The target is exosome complex component csl4 from Schizosaccharomyces pombe.

Target sequence: MNLVLPGQVVARGAPNGEGTVKRGDYIISTRTGIFDPEKNSVTYPRKVEETAVLPNVGSIVLARVSRINARQATVNISVVDDVCTKDEFQGVIHVQDIRATEKNKVKVQNSFRPGDIVRALVISLGDGSSYFLTTARNDLGVIFAQSSETGEQMFPVDYQHMQTKSGYTEMRKCAKPILDE

Starting binder: SIDKAEGMKTLDEFLIDNMDESQDIINQVIELIKEMLEAEESEKEDIQEQIDELIEELMADYVEEYAKTLDGDIGIRINRRILRQSVQRLINL

Structure prediction before any mutation:
Amino acid sequence: MNLVLPGQVVARGAPNGEGTVKRGDYIISTRTGIFDPEKNSVTYPRKVEETAVLPNVGSIVLARVSRINARQATVNISVVDDVCTKDEFQGVIHVQDIRATEKNKVKVQNSFRPGDIVRALVISLGDGSSYFLTTARNDLGVIFAQSSETGEQMFPVDYQHMQTKSGYTEMRKCAKPILDE
Amino acid sequence: SIDKAEGMKTLDEFLIDNMDESQDIINQVIELIKEMLEAEESEKEDIQEQIDELIEELMADYVEEYAKTLDGDIGIRINRRILRQSVQRLINL
Repeated sequence: MNLVLPGQVVARGAPNGEGTVKRGDYIISTRTGIFDPEKNSVTYPRKVEETAVLPNVGSIVLARVSRINARQATVNISVVDDVCTKDEFQGVIHVQDIRATEKNKVKVQNSFRPGDIVRALVISLGDGSSYFLTTARNDLGVIFAQSSETGEQMFPVDYQHMQTKSGYTEMRKCAKPILDE
Repeated sequence: SIDKAEGMKTLDEFLIDNMDESQDIINQVIELIKEMLEAEESEKEDIQEQIDELIEELMADYVEEYAKTLDGDIGIRINRRILRQSVQRLINL
């Protein structure tokens, strides 16, 4: 059984597959699971059991932005550590938690818009009504957005911009795609 | 890229960028996981303690690099938990 952890070198010289990245001549796992040397891919072979999963400090969550204001984005969490939850949970990303650098230049409306899907990290159990989240890591931020102008899916072009295939650009705090290297 | 603009690497990116230093420790963790899969219940606590020590050794350079800021301290706690969860997911295969 070819057990692998994130960061493990698994191969050389071939194109990477699902769950791996290429760095120079090395193929390196970005996931926990089983390495398939024919595809240079890493997968976890068991379905995650459906449970009553709660967000906890240190959980990675997927959430949909429900509303924003100048101080924060409010989101609805529906995935915790790759497990779809039975209930949605409310989360808040304060403006100071959006980016690790240049915090005084961050604007919430240039980072998130209602309807966006965001990958975030739980940093506090919050105030009893909302979990506190951060996107101040390069793998955290918007993973799915549609242009408010064209309705088209957008793709990141840098850490602050997403672009449609037609060339229309909007600002977001973008998550680095796990397989984008 | 996005990671260069934000200044802090995730643990997996750090391990990839420092793979010469990390691969021996990762390989040791993998071997302990394989041992855990065949272990009797009475042996599992000792094996888990050895895994935990290696996790902290793997984290050590990451902690040294990022410990000086609030965002770094938060990221350290989070990545340690993710690594421990990753190990547990392999044990539970």

Every structure here is a computed model of binder and target together, and every outcome is a prediction from those models, not a measurement.

The first step mutates the binder's aspartate 12 to threonine, in helix 2. This is a predicted gain, and the variant becomes the incumbent, the design on which the next mutation is made. Asp12 only grazes the target's Pro6, Gly7 and Thr30, whereas Thr12 rests against Pro6 and Thr30. A small neutral side chain with a methyl group probably suits these uncharged loops better than a carboxylate, which is costly to strip of water. The binder also shifts, and its Asp17 gives up a salt bridge to target Arg23.

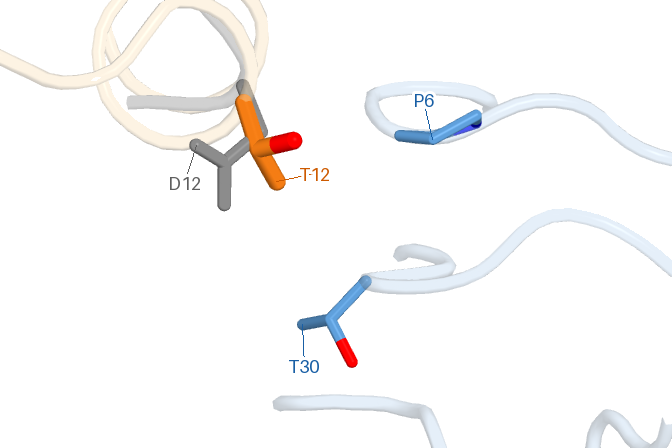
Aspartate 12 to threonine beside target Pro6 and Thr30, with the old side chain in gray, the new one in orange and target residues in blue. In every panel, a dashed line is a polar contact in that particular model; the description keeps to bonds found in a majority of the models.

Next comes aspartate 73 to arginine, in helix 5, which is predicted to be neutral and is not kept. Asp73 has no stable partner, while Arg73 reaches target Leu179. The binder repositions so that its Ile2 meets target Arg64, Ile117 and Phe144, but its Leu93 leaves target Ile34. New contacts need not add up to a better design.

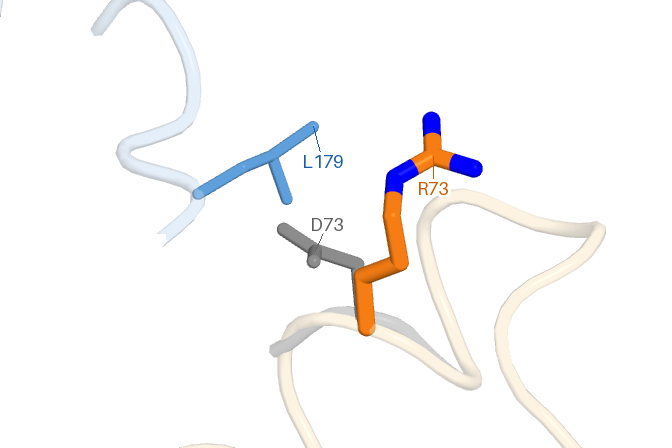
Aspartate 73 to arginine near target Leu179, with the old binder overlaid on the new pose.

Glutamate 6 to methionine, in helix 1, is predicted to be beneficial and is carried forward. Glu6 makes no lasting contact, but Met6 lies against Phe144 on a target strand, and a flexible, nonpolar thioether is a plausible match for that ring. The pose adjusts too, bringing binder Ile74 onto target Ile143 and binder Arg81 onto target Asp82, so some of the benefit may be indirect.

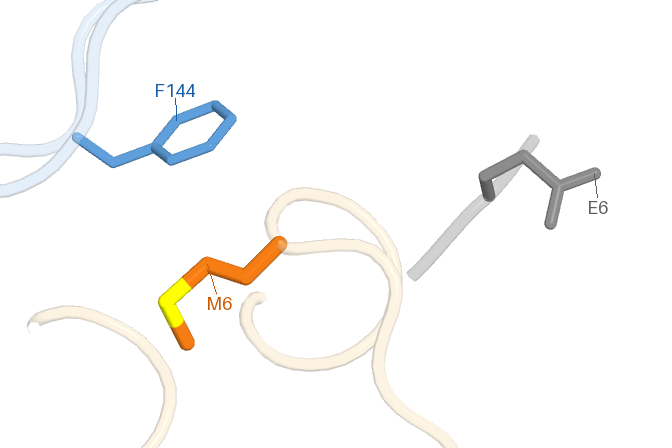
Glutamate 6 to methionine near target Phe144, with the old binder overlaid on the new pose.

Aspartate 73 to arginine is now tried with Met6 present. It comes out level by the score, and the incumbent stands. The arginine merely brushes target Ile178 and Leu179, and additions elsewhere, such as binder Ala5 against target Ile117, bring no clear advantage.

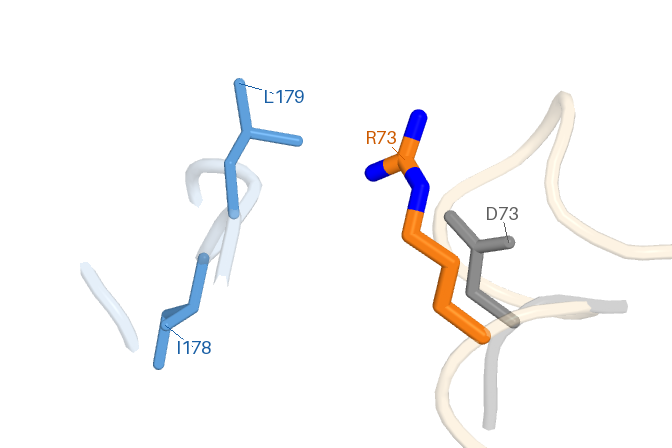
Aspartate 73 to arginine with target Ile178 and Leu179.

The following step combines alanine 5 to glycine, threonine 12 to tyrosine and asparagine 92 to glutamate. The result is a predicted loss, and it is discarded. Gly5 loses the alanine's light touch on target Ile117 and Phe144, and Tyr12 keeps target Pro6 but not Thr30. Glu92 gains a hydrogen bond from its backbone to target Arg46, while binder Ile16 leaves target Val21 and Arg23. Glycine may loosen helix 1, or tyrosine may displace helix 2, but these effects cannot be separated.

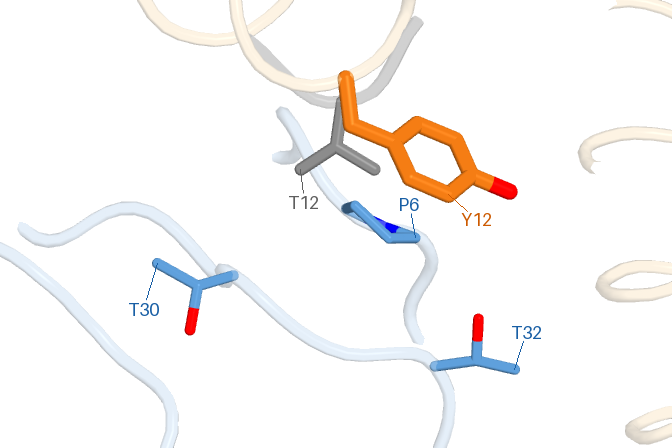
Threonine 12 to tyrosine with target Pro6, Thr30 and Thr32.

Leucine 90 to phenylalanine, in helix 5, is expected to hurt badly, so leucine stays. Leu90 nestles among the target's Leu3, Leu5, Thr32 and Gly33. With phenylalanine there, the binder can no longer be placed reliably on the target. The likely reading is that this site fits a branched aliphatic side chain and cannot accommodate a larger, rigid ring.

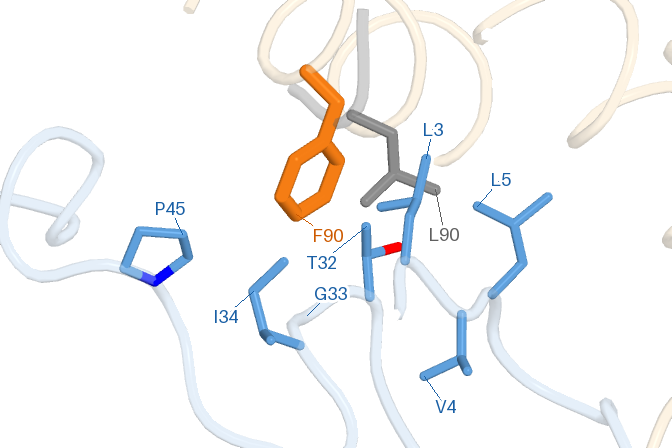
Leucine 90 to phenylalanine with target Leu3, Val4, Leu5, Thr32, Gly33, Ile34 and Pro45.

Threonine 10 to serine, methionine 19 to valine and lysine 68 to glutamate go in together. The variant is slightly superior by the score and becomes the incumbent. Loop positions 10 and 68 have no persistent target contact before or after. In helix 3, Val19 retains the methionine's contacts with target Tyr26 and Ile28 but not Val9, and neighboring binder Asp20 gains a hydrogen bond to Tyr26. The shorter side chain may make room for that bond, though no one mutation can be credited.

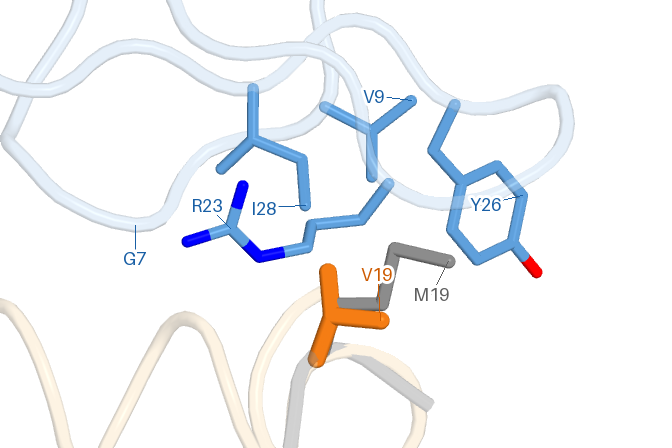
Methionine 19 to valine with target Gly7, Val9, Arg23, Tyr26 and Ile28.

Pairing aspartate 71 to alanine with aspartate 73 to arginine gives a large predicted gain, and both join the incumbent. Ala71 sits against target Ile143, as Asp71 did, but puts no charge on that nonpolar side chain. Where Asp73 skimmed target Ile178, Arg73 hydrogen-bonds to the backbone of target Pro177. Binder Met6 also extends its contacts to target Ile117 and Ile143. Since the arginine alone made no difference earlier, removing the charge at 71 is an attractive explanation. However, Ala71 is untested alone, and the two may cooperate.

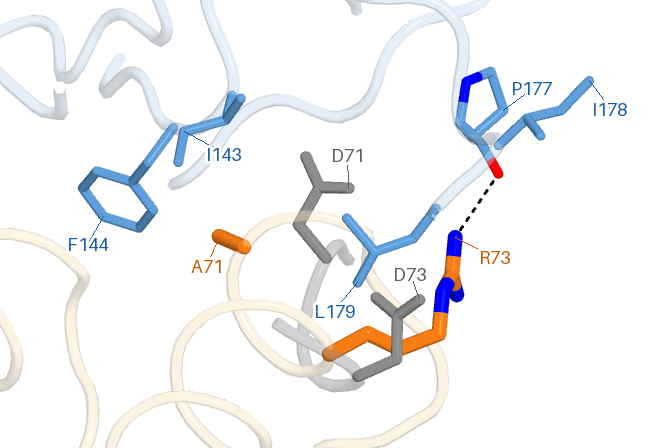
Aspartate 71 to alanine and aspartate 73 to arginine with target Ile143, Phe144, Pro177, Ile178 and Leu179.

Leucine 70 to tyrosine, in helix 5, is predicted to be harmless but no improvement, so it is not adopted. The ring keeps the leucine's contacts with target Ile143, Ala175 and Pro177 and drops Leu179. Binder Arg73 loses its hydrogen bond while binder Arg77 gains a salt bridge to target Asp180, perhaps an even trade.

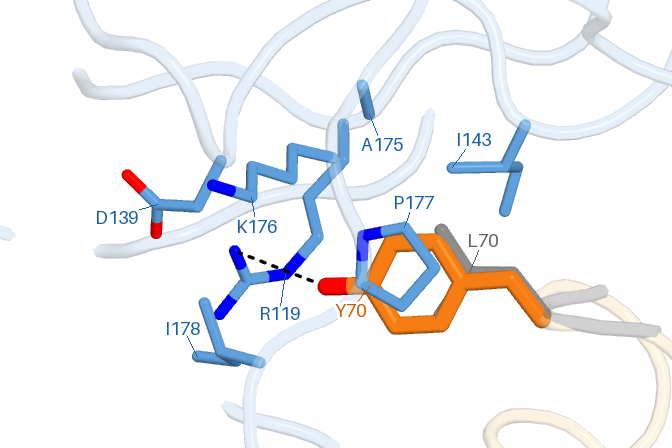
Leucine 70 to tyrosine with target residues including Ile143, Ala175 and Pro177.

Trimming isoleucine 74 to valine, a turn along the helix, is predicted to be neutral, and the incumbent is unchanged. Valine still touches target Leu62 and Ile143 but falls short of Leu179. Again the binder exchanges its Arg73 hydrogen bond for an Arg77 salt bridge to target Asp180, suggesting that this region can absorb modest changes.

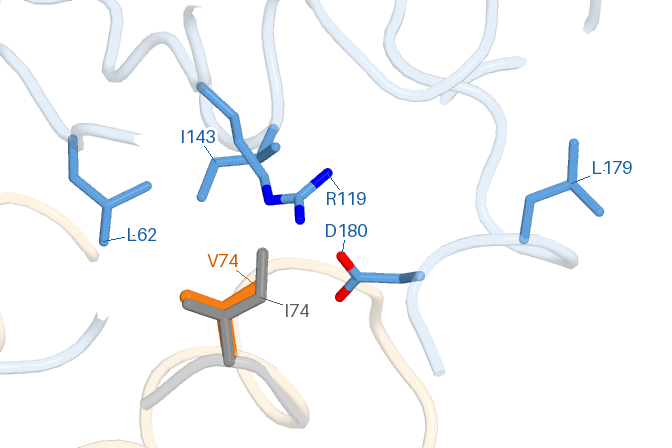
Isoleucine 74 to valine with target Leu62, Arg119, Ile143, Leu179 and Asp180.

Threonine 69 to serine, leucine 70 to proline and serine 86 to aspartate are together predicted to be deleterious and are dropped. Ser69 hardly reaches target Phe155, on which the threonine rested. Pro70 touches target Pro156 in place of Ile143, Ala175, Pro177 and Leu179. Asp86 preserves the serine's hydrogen bond to target Thr32. Lost nonpolar contact around position 70 is a plausible cause, although the new charge at 86 could contribute.

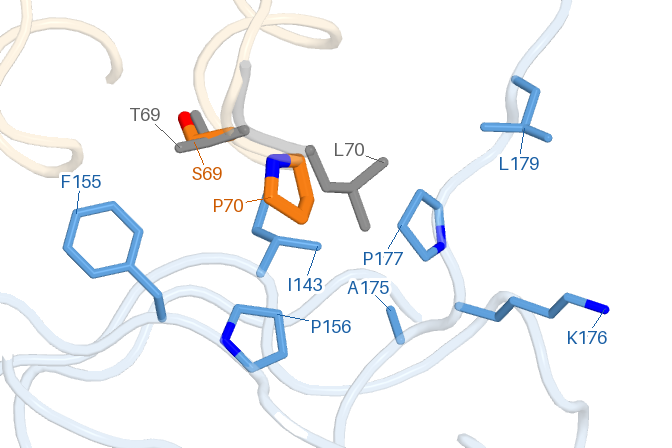
Leucine 70 to proline and threonine 69 to serine with target residues including Ile143, Phe155, Pro156 and Pro177.

The next step makes methionine 6 to tyrosine, valine 87 to tryptophan and leucine 93 to tyrosine. It is inferior by the score and is set aside. Tyr6 holds target Ile117 and Phe144 but loses Ile143, and Trp87 contacts target Leu5 just as valine did. Tyr93 keeps target Pro45 but moves from Ile34, Tyr44 and Arg46 toward Lys47 and Val48. The backbone hydrogen bonds from binder positions 89 and 93 to target Tyr44 and Arg46 disappear, so the added bulk may be unseating the binder's tail.

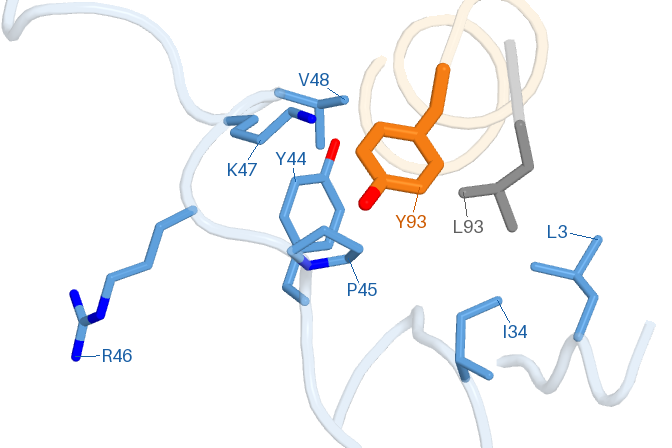
Leucine 93 to tyrosine with target Leu3, Ile34 and Tyr44 through Val48.

Alanine 67 to glycine, in a loop, and asparagine 79 to glutamine, in helix 5, are expected neither to help nor to hurt, and are not retained. Neither position engages the target steadily in either form, which fits the outcome.

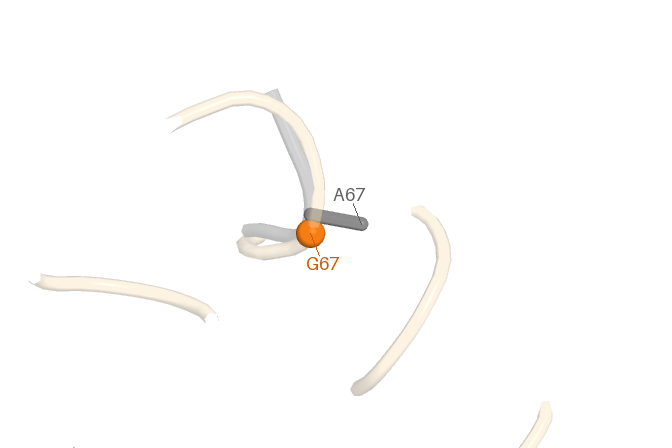
Alanine 67 to glycine, with no target residue near enough to draw.

Arginine 73 to glutamine, isoleucine 78 to leucine and arginine 81 to lysine, all in helix 5, tie with the incumbent by the score and do not replace it. Gln73 loses the hydrogen bond to target Pro177, Leu78 keeps target Val79 and Asp82, and Lys81 moves from target Val83 to Asp82. This suggests that the Arg73 bond is dispensable, although a new salt bridge from binder Glu13 to target Arg23 could be compensating.

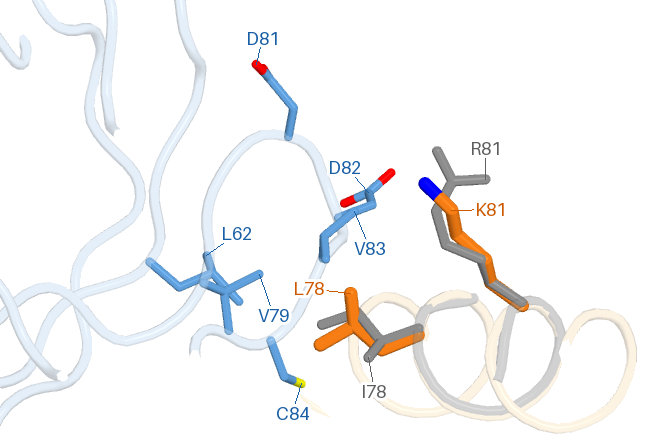
Isoleucine 78 to leucine and arginine 81 to lysine with target residues including Val79, Asp82 and Val83.

Threonine 12 to isoleucine, isoleucine 16 to phenylalanine and glutamine 23 to asparagine produce a large predicted loss and are rejected. In the incumbent, Thr12 meets target Pro6, Ile16 lies across target Val21, Arg23 and Ile28, and Gln23 hydrogen-bonds to the backbone of target Gly7 and Val9. The variant yields no trustworthy complex to compare. Asparagine may be too short for those bonds, or the larger residues may crowd helix 2 away from the target.

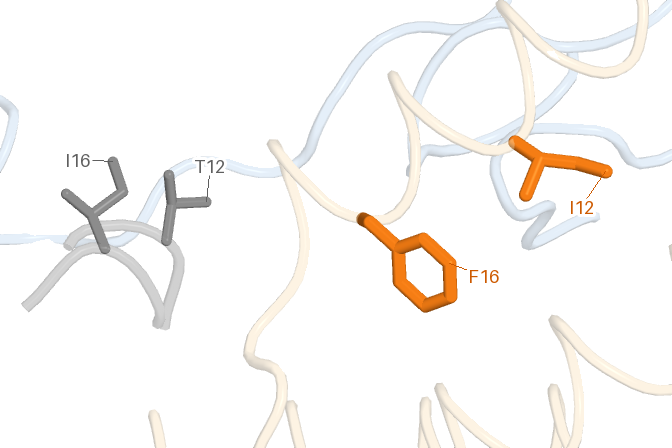
Isoleucine 16 to phenylalanine and threonine 12 to isoleucine, with the old binder overlaid on the new pose and no target residue near enough to draw.

Isoleucine 26 to serine, isoleucine 30 to valine and arginine 77 to lysine are predicted to be harmful as a set, and the incumbent holds. In helix 3, Ser26 keeps target Gln8 but loses Gly7, while Val30 keeps target Leu3 and Leu5 but loses Val4. Lys77 preserves the salt bridge to target Asp82, without the arginine's contact with Leu179 or its hydrogen bond to the Asp180 backbone. Each smaller side chain covers less of the target, and any of them could be responsible.

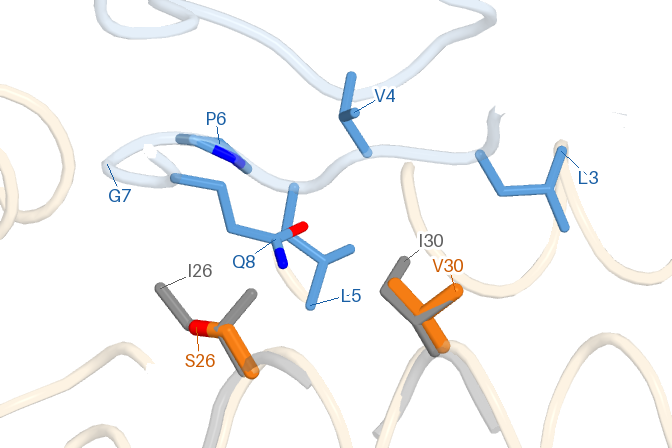
Isoleucine 30 to valine and isoleucine 26 to serine with target Leu3 through Gln8.

Isoleucine 2 to asparagine with aspartate 20 to tryptophan is expected to hurt, and neither is kept. Ile2 lies on a nonpolar patch formed by target Leu62, Val79 and Ile117. Asn2 retains only Val79 of these and adds a hydrogen bond to target Ser78. Trp20 touches target Val9 and Tyr26 but forfeits the aspartate's hydrogen bond to Tyr26, and binder Val19 leaves that ring too. Either uncovering the patch or disturbing the fit around Tyr26 could explain the result.

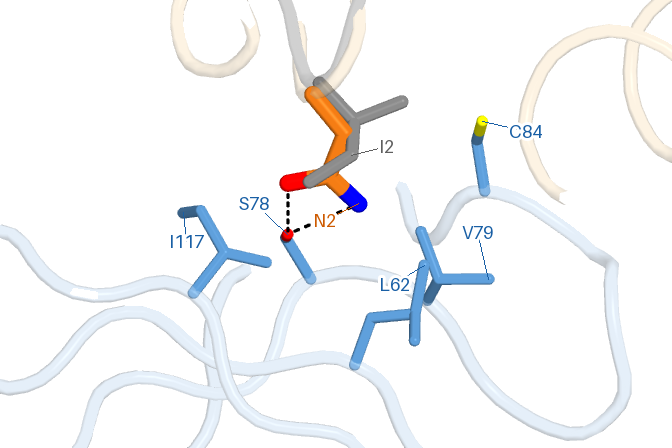
Isoleucine 2 to asparagine with target Leu62, Ser78, Val79, Cys84 and Ile117.

The best design overall is the incumbent formed when Ala71 and Arg73 enter together. It also carries Met6, Ser10, Thr12, Val19 and Glu68, is far superior to the start by the score, and has a confidently modeled interface.

Final binder: SIDKAMGMKSLTEFLIDNVDESQDIINQVIELIKEMLEAEESEKEDIQEQIDELIEELMADYVEEYAETLAGRIGIRINRRILRQSVQRLINL

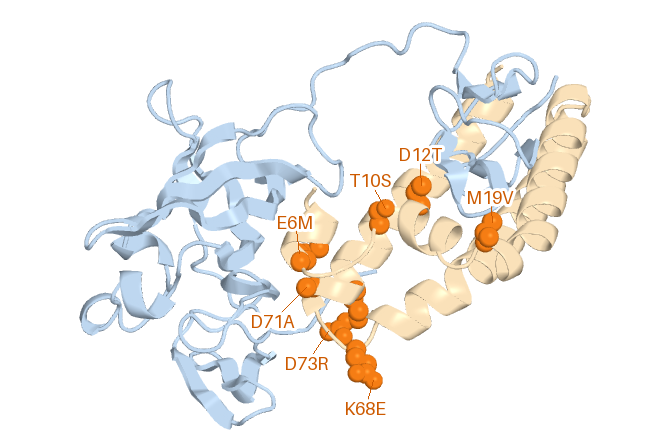
The whole final complex, with the target in pale blue, the binder in pale orange and side chains that differ from the start as orange spheres.

The predictions favor a binder that covers two largely nonpolar regions of csl4 with closely fitted side chains. Around the target's N-terminal loop and nearby strands, that means aliphatic residues at binder positions 16, 19, 26, 30 and 87, leucine at 90 and 93, and a small neutral residue such as threonine at 12. The favored designs keep the hydrogen bonds from binder Gln23 to the target backbone and from the binder's tail to target Tyr44 and Arg46, and the best adds one from binder Asp20 to target Tyr26.

On the region around target Leu62, Ile117, Ile143 and Phe144, the predictions favor isoleucine at binder position 2, methionine at 6, alanine at 71 and hydrophobic residues at 70, 74 and 78, where there is some latitude. Binder Arg77 pairs with target Asp82 at the edge, while arginine at 73 appears optional.

The clearest things to avoid are phenylalanine at binder position 90 and acidic residues at 6 and 12. Less certainly, because they are judged only in combinations, the predictions also disfavor aspartate at 71, proline at 70, a shorter side chain at 23, polar residues at 2 and 26, and aromatic bulk at 12, 16, 20 and 93.